Side-chain changes in a nanobody against a Frigidibacter HPt domain

The site on this HPt domain-containing protein from Frigidibacter posed a problem of mixed chemistry. Its helices placed a run of acidic side chains among leucines and a few arginines, so a binder had to accommodate charged and nonpolar groups close together.

Target sequence: MIASRLSALRIRFLDVLEGRLTEVELLRDRLDMGDRSEESRVESVRAICFAAHKTLGVAATLGFADLGMLSQRVELAATDYLDRREPPTTARMVVALTDDMLDEMALILARAGR

Starting nanobody: EVKLVESGGGLVQPGGSLRLSCAASGSIIIGRTMGWYRQTPGKQRDLVADISVLGRTNYGDSVKGRFTISRDNTKNTVYLQMNSLKPEDTAVYYCYGFDRSGDEYWGQGTQVTVSS

Predicted structure:
């Protein structure tokens, strides 16, 4: 009974994660493009931050520890960027951390046959 | 103790090429993004390029199309091919990487000088 509920929760999470991977890849690519306005960068970083926050909240509970840690680092870096904290976090640093999170999402999905 | 070791810097004429390498030494495996920043005196470090374990690349605007980053995960080594070098590329180039715990590591830097 409890094992089948955990399996159902993991399956739902993997479905969500497939969509989130695509969403975050698009946001990451928009953030990486040169000649973009500060407003566009802030919008993309804010959306990445929210996606990382949602991922962190579930990943740790379902036993995806590496994804949880990477999502936390993305959220913290994105927050530092948005808040203009010292020392300054750059949008390029947010991209690098986001790429590590995206890689982990892709690896989790691959291990699950997706 | 992890140490990132750069090699391949030097003096080159404008329009020339150089290839930088960076390998992790010691017992810690750099299992996340690796790449390069550069710094000229009196300026902040600028991203040159980085690459994730699965090959996602990120380039600074001033080097797109001229520089190519690659990695060999079996050797925990990252390479930077620098073509069409300009005097503006003169800098100290620092290798960096993240380990699986998210700790950030930096090399000591290698000088690249582009001068006619």
């Amino acid at each position: 009974m409890i094992a089948s509920r955990l399996s159902a929760l993991r399956i739902r999470f993997l479905d969500v994660l497939e969509g989130r991977l695509t969403e975050v890849e698009l946001l990451r690519d928009r953030l990486d493009m040169g000649d973009r306005s500060e407003e566009s960068r802030v919008e993309s970083v804010r959306a990445i931050c929210f996606a990382a926050h949602k991922t962190l909240g579930v990943a740790a509970t379902l036993g995806f520890a590496d994804l949880g840690m990477l999502s936390q680092r993305v959220e913290l870096a994105a927050t530092d960027y948005l808040d203009r904290r010292e020392p300054p976090t750059t949008a390029r640093m947010v991209v690098a951390l986001t790429d590590d999170m995206l890689d982990e999402m892709a690896l989790i999905l691959a291990r699950a046959g997706r | 103790e992890v140490k990132l070791v750069e090699s391949g810097g030097g003096l080159v004429q404008p329009g020339g090429s150089l290839r930088l390498s960076c390998a992790a030494s010691g017992s810690i495996i750099i299992g996340r993004t690796m790449g390069w920043y550069r710094q000229t005196p009196g300026k902040q470090r600028d991203l040159v390029a980085d690459i994730s374990v699965l090959g996602r690349t990120n380039y600074g605007d001033s080097v797109k199309g001229r520089f190519t980053i690659s990695r060999d995960n079996t050797k925990n080594t990252v390479y930077l091919q620098m073509n069409s070098l300009k005097p503006e590329d003169t800098a100290v180039y620092y290798c960096y990487g993240f380990d699986r715990s998210g700790d950030e590591y930096w090399g000591q830097g290698t000088q690249v000088t582009v001068s006619s």

Residues are numbered sequentially along each chain, without an antibody numbering scheme. All structures and outcomes came from computational prediction, and none was measured. Each design made one change to the working design, the best up to that point, and was compared with it.

1. Leucine 54 in CDR2 was changed to lysine. The leucine had packed against target Asp103 and Leu107, with its backbone hydrogen-bonded to Asp103. The predicted outcome for engagement of the target was a large loss. No reliable complex emerged, so new contacts could not be assigned; a charged group may have been unwelcome beside Leu107.

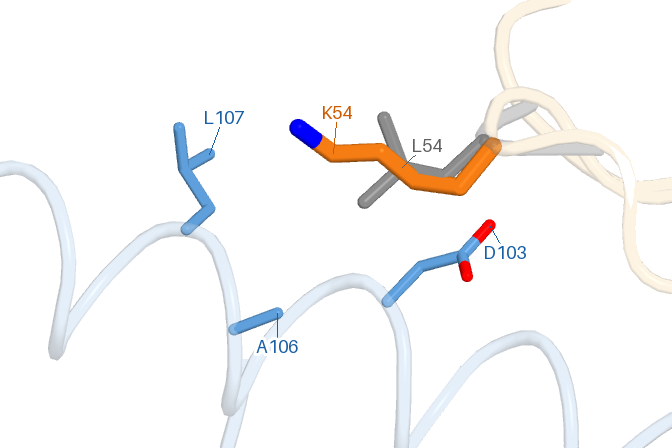
Leucine 54 to lysine near target Asp103, Ala106 and Leu107, with the old side chain gray, the new one orange and target residues blue. Throughout, dashed lines are the polar contacts of just the one model drawn; the text counts only contacts that most of the models share.

2. Glycine 102 in CDR3, which only grazed target Arg73, was changed to glutamine. This made predicted binding stronger, and the change was carried forward. The glutamine packed against target Leu70 and Arg73 and formed hydrogen bonds to Asp100 and, through backbone, to Arg73. A neutral polar side chain probably suited this spot between opposite charges.

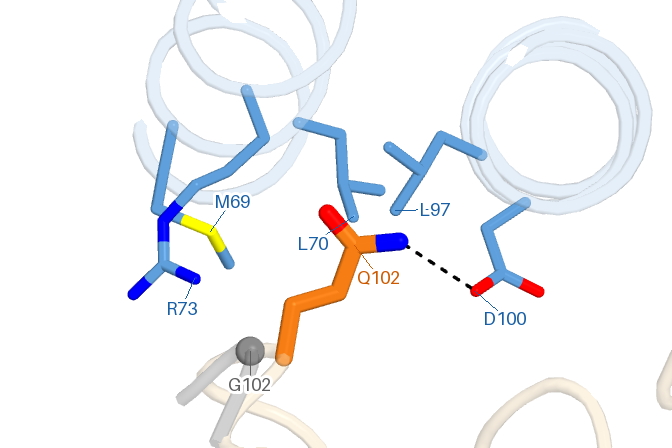
Glycine 102 to glutamine near target Leu70, Arg73 and Asp100.

3. Arginine 56 in CDR2 was changed to isoleucine. The arginine had formed salt bridges with target Glu25 and Asp103 and lain against Asp99 and Leu102. The predicted affinity trailed that of the working design by a wide margin. The binder could not be placed with confidence, plausibly because this acidic patch had lost its positive partner.

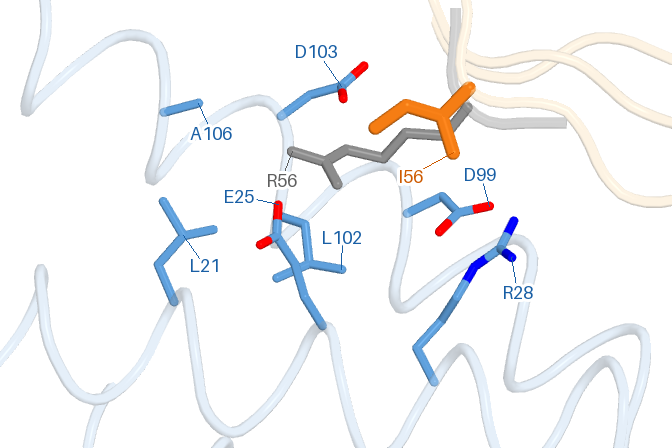
Arginine 56 to isoleucine, laid onto the earlier pose, near target Glu25, Asp99, Leu102 and Asp103.

4. Arginine 32 in CDR1 was changed to tyrosine. In the working design it paired with target Asp66 and Glu104 and packed against Leu70 and Asp100. The computed outcome was a large loss. Tyrosine kept the packing but neither salt bridge, and the contacts of binder Ser101 and Gln102 were rearranged. Bulk apparently could not replace the ion pairs.

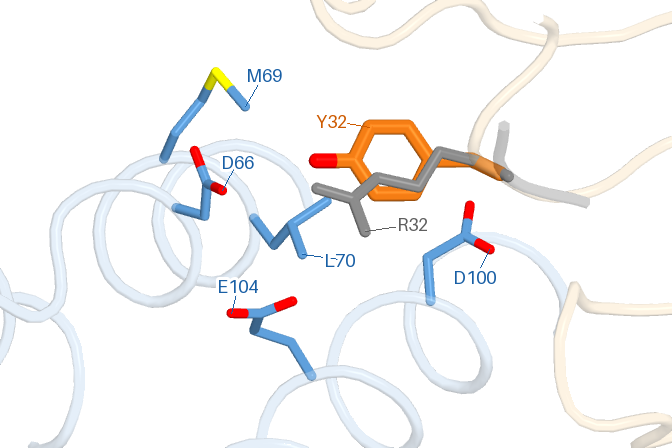
Arginine 32 to tyrosine near target Asp66, Leu70, Asp100 and Glu104.

5. The same arginine 32, with its two salt bridges, was changed to asparagine. This made modelled binding much weaker. Asparagine only brushed target Arg73 and Asp100, and binder Asn58, Ser101 and Gln102 each lost a contact. The short amide seemed to supply neither the reach nor the charge of arginine.

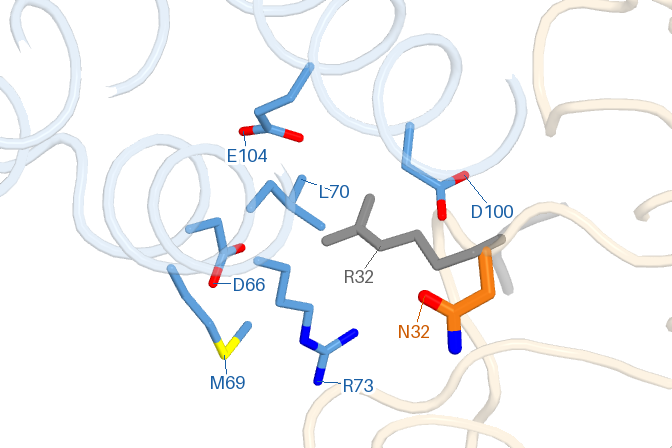
Arginine 32 to asparagine near target Asp66, Arg73, Asp100 and Glu104.

6. Leucine 54, which rested on target Asp103 and Leu107, was changed to serine. The expected affinity fell far short of the working design's. Serine kept the backbone hydrogen bond to Asp103 and added another, but the packing disappeared, as did a backbone bond between binder Gln102 and target Arg73. Nonpolar contact was probably worth more here than an extra hydrogen bond.

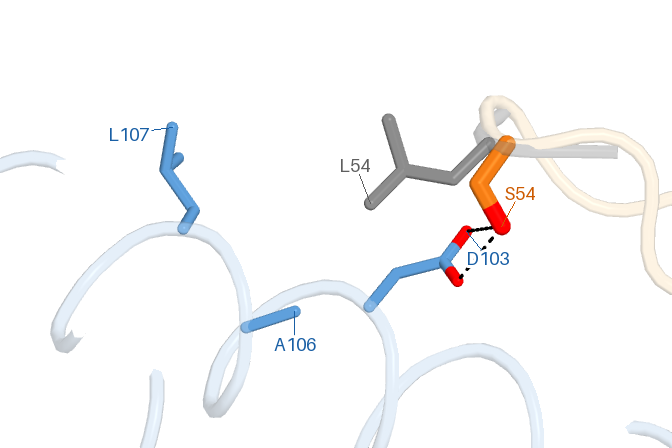
Leucine 54 to serine near target Asp103, Ala106 and Leu107.

7. Valine 53 in CDR2, whose backbone was hydrogen-bonded to target Asp103, was changed to isoleucine. The predicted outcome for engagement was a loss. Isoleucine retained that bond and also packed against Asp103, so the contacts did not explain the result.

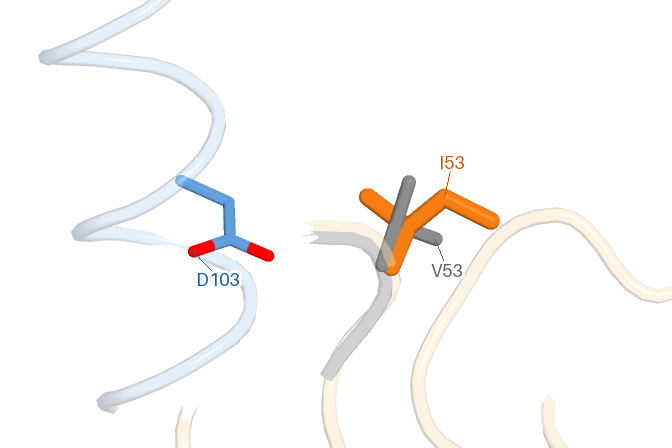
Valine 53 to isoleucine beside target Asp103.

8. Arginine 56, the partner of target Glu25 and Asp103, was changed to asparagine. This made predicted binding much weaker. No dependable binding arrangement was found, suggesting that a short polar group could not stand in for a long cation.

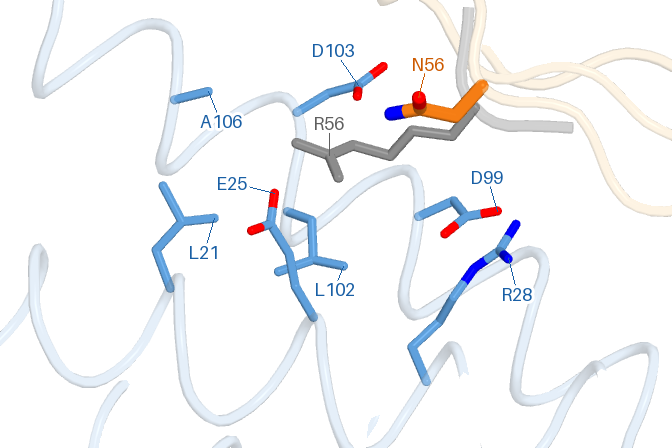
Arginine 56 to asparagine, laid onto the earlier pose, near target Glu25, Asp99, Leu102 and Asp103.

9. Glutamine 102, which contacted target Leu70, Arg73 and Asp100, was changed to lysine. The computed affinity lay far below that of the working design. Lysine made only glancing contact with Arg73, and binder Arg32 lost both salt bridges. Repulsion from target Arg73 may have disturbed the surrounding interface.

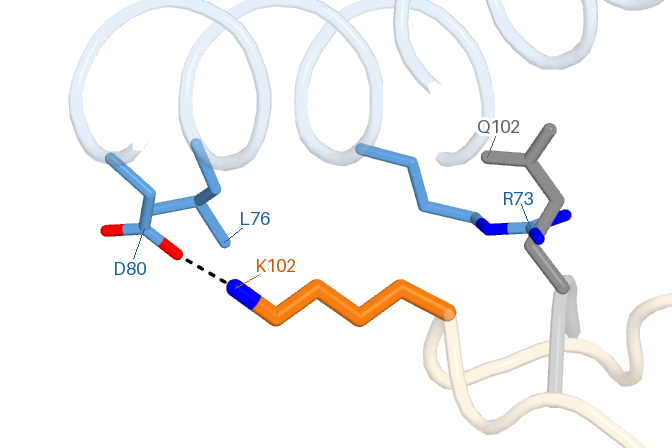
Glutamine 102 to lysine, with the old binder laid onto the new pose, near target Arg73, Leu76 and Asp80.

10. Leucine 54, packed against target Asp103 and Leu107, was changed to phenylalanine. Predicted engagement was essentially unchanged, and leucine was retained. The ring preserved the earlier contacts and also reached target Ala106. The position appeared to need a sizeable hydrophobic group, with no evident benefit from further bulk.

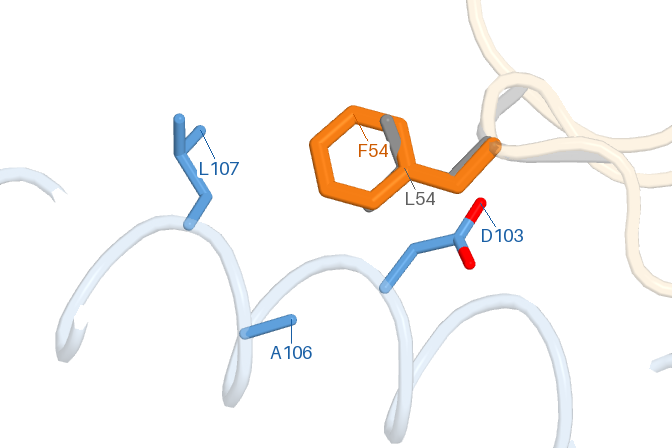
Leucine 54 to phenylalanine near target Asp103, Ala106 and Leu107.

11. Serine 52 in CDR2, hydrogen-bonded to target Asp103, was changed to asparagine. This made modelled binding far weaker. The placement of the binder became uncertain. Although asparagine can also donate hydrogen bonds, it may have been too large where the loop closely approached Asp103.

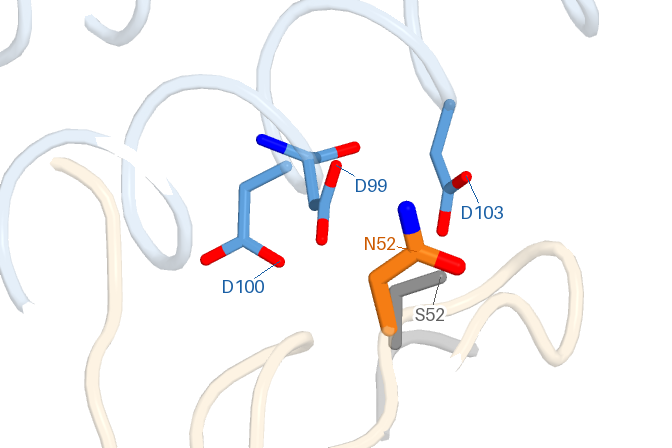
Serine 52 to asparagine, laid onto the earlier pose, near target Asp99, Asp100 and Asp103.

12. Phenylalanine 98 in CDR3, which lay against target Leu97, was changed to arginine. The predicted affinity trailed the working design's badly. Arginine formed a salt bridge with target Asp100 but gave up Leu97, and binder Arg32 no longer packed against target Leu70. The new ion pair apparently did not repay the lost hydrophobic contact.

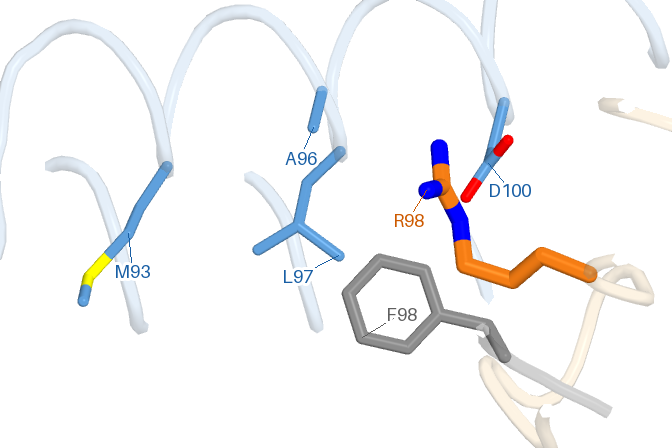
Phenylalanine 98 to arginine near target Met93, Ala96, Leu97 and Asp100.

13. Arginine 32, paired with target Asp66 and Glu104, was changed to lysine. The modelled outcome for engagement was a large loss. Lysine still packed against target Leu70 and Asp100 but formed neither salt bridge despite its charge. The reach and breadth of the guanidinium group were probably needed.

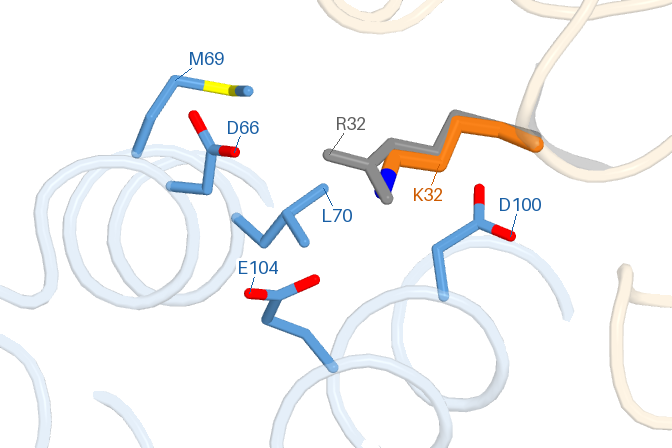
Arginine 32 to lysine near target Asp66, Leu70, Asp100 and Glu104.

14. Arginine 56, which bridged target Glu25 and Asp103 and packed against Asp99 and Leu102, was changed to tyrosine. Predicted binding became much weaker. Again no trustworthy complex was obtained. Aliphatic, amide and aromatic replacements had all behaved alike, pointing to the lost salt bridges as the likely cause.

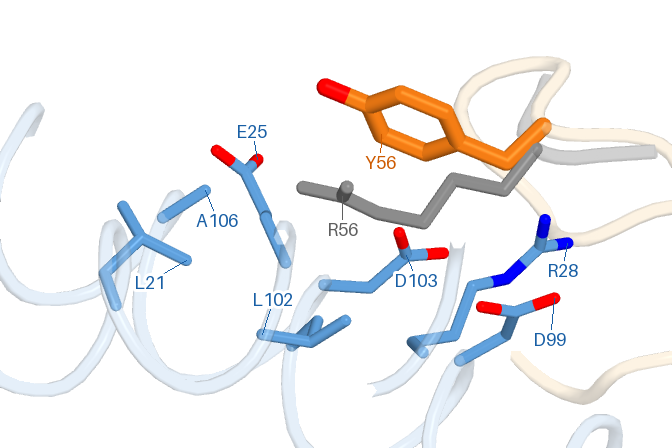
Arginine 56 to tyrosine, laid onto the earlier pose, near target Glu25, Asp99, Leu102 and Asp103.

15. Tyrosine 96 in CDR3, in marginal contact with target Ala96, was changed to tryptophan. The predicted affinity exceeded that of the working design, and the change was kept. The larger ring packed against the alanine, probably covering nonpolar surface more fully. Elsewhere, binder Arg32 lost its salt bridge to target Asp66 and binder Asn58 its hydrogen bond to the backbone of target Arg92. Binder Lys64 was no longer close to the like charge of Arg92, which may also have helped.

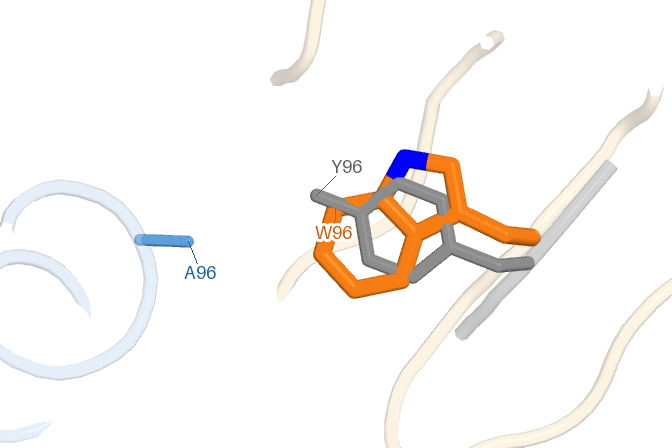
Tyrosine 96 to tryptophan beside target Ala96.

16. Leucine 54, still packed against target Asp103 and Leu107, was changed to arginine. The predicted outcome was a large loss. Arginine kept the backbone bond and lay against Asp103 and Ala106, but formed no salt bridge and left Leu107; binder Lys64 also returned to the vicinity of target Arg92. As with serine, losing hydrophobic contact with Leu107 was a likely cause.

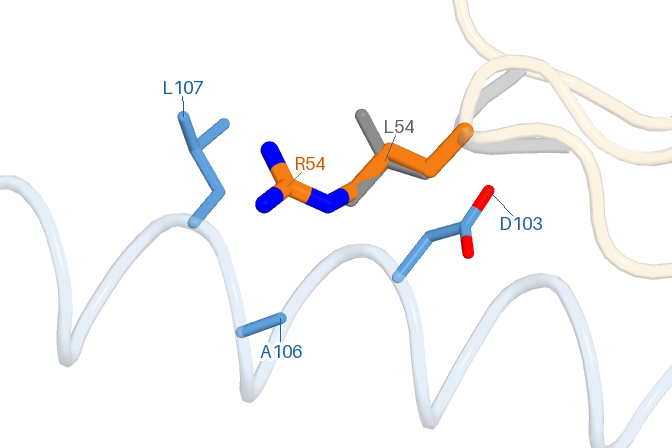
Leucine 54 to arginine near target Asp103, Ala106 and Leu107.

17. Serine 52, with its hydrogen bond to target Asp103, was changed to histidine. This made computed binding far weaker. No well-defined complex resulted, consistent with a space that admitted a hydroxyl group but neither an amide nor a ring.

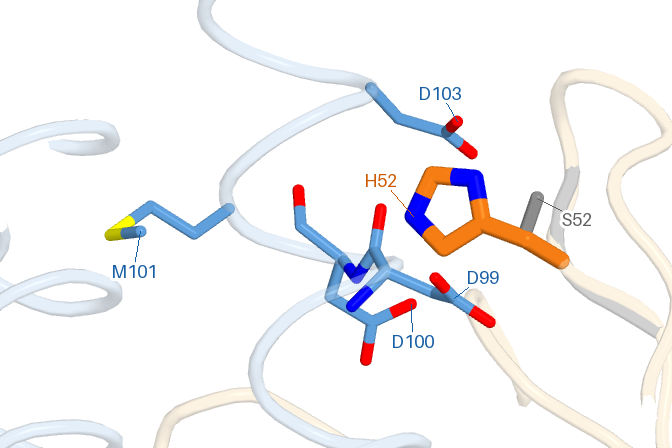
Serine 52 to histidine, laid onto the earlier pose, near target Asp99, Asp100, Met101 and Asp103.

Design 15 was the best overall, combining glycine 102 to glutamine with tyrosine 96 to tryptophan. Its interface was modelled with confidence, and its predicted binding was far stronger than that of the starting nanobody.

Final sequence: EVKLVESGGGLVQPGGSLRLSCAASGSIIIGRTMGWYRQTPGKQRDLVADISVLGRTNYGDSVKGRFTISRDNTKNTVYLQMNSLKPEDTAVYYCWGFDRSQDEYWGQGTQVTVSS

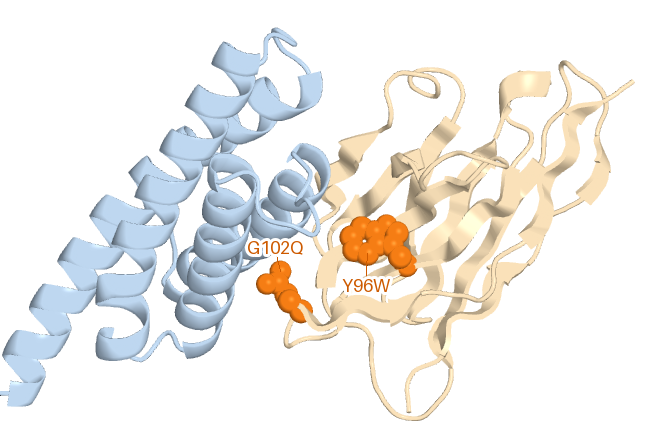
The final complex, with the target pale blue, the binder pale orange and the side chains that differ from the start as orange spheres.

The predictions favored a binder that met the target's acids with specifically placed arginines: binder Arg56 for target Glu25 and Asp103, and binder Arg32 for target Glu104. Around target Asp103 they favored a small hydroxyl at binder position 52 and valine over isoleucine at 53. The target's nonpolar patches were best served by leucine or phenylalanine at binder position 54 against Leu107, phenylalanine at 98 against Leu97, and tryptophan at 96 against Ala96. Neutral glutamine at binder position 102 suited the junction of target Leu70, Arg73 and Asp100. The predictions argued against replacing either arginine, enlarging Ser52, putting serine at 54, or adding positive charge at 54, 98 or 102, despite the acidity of the site.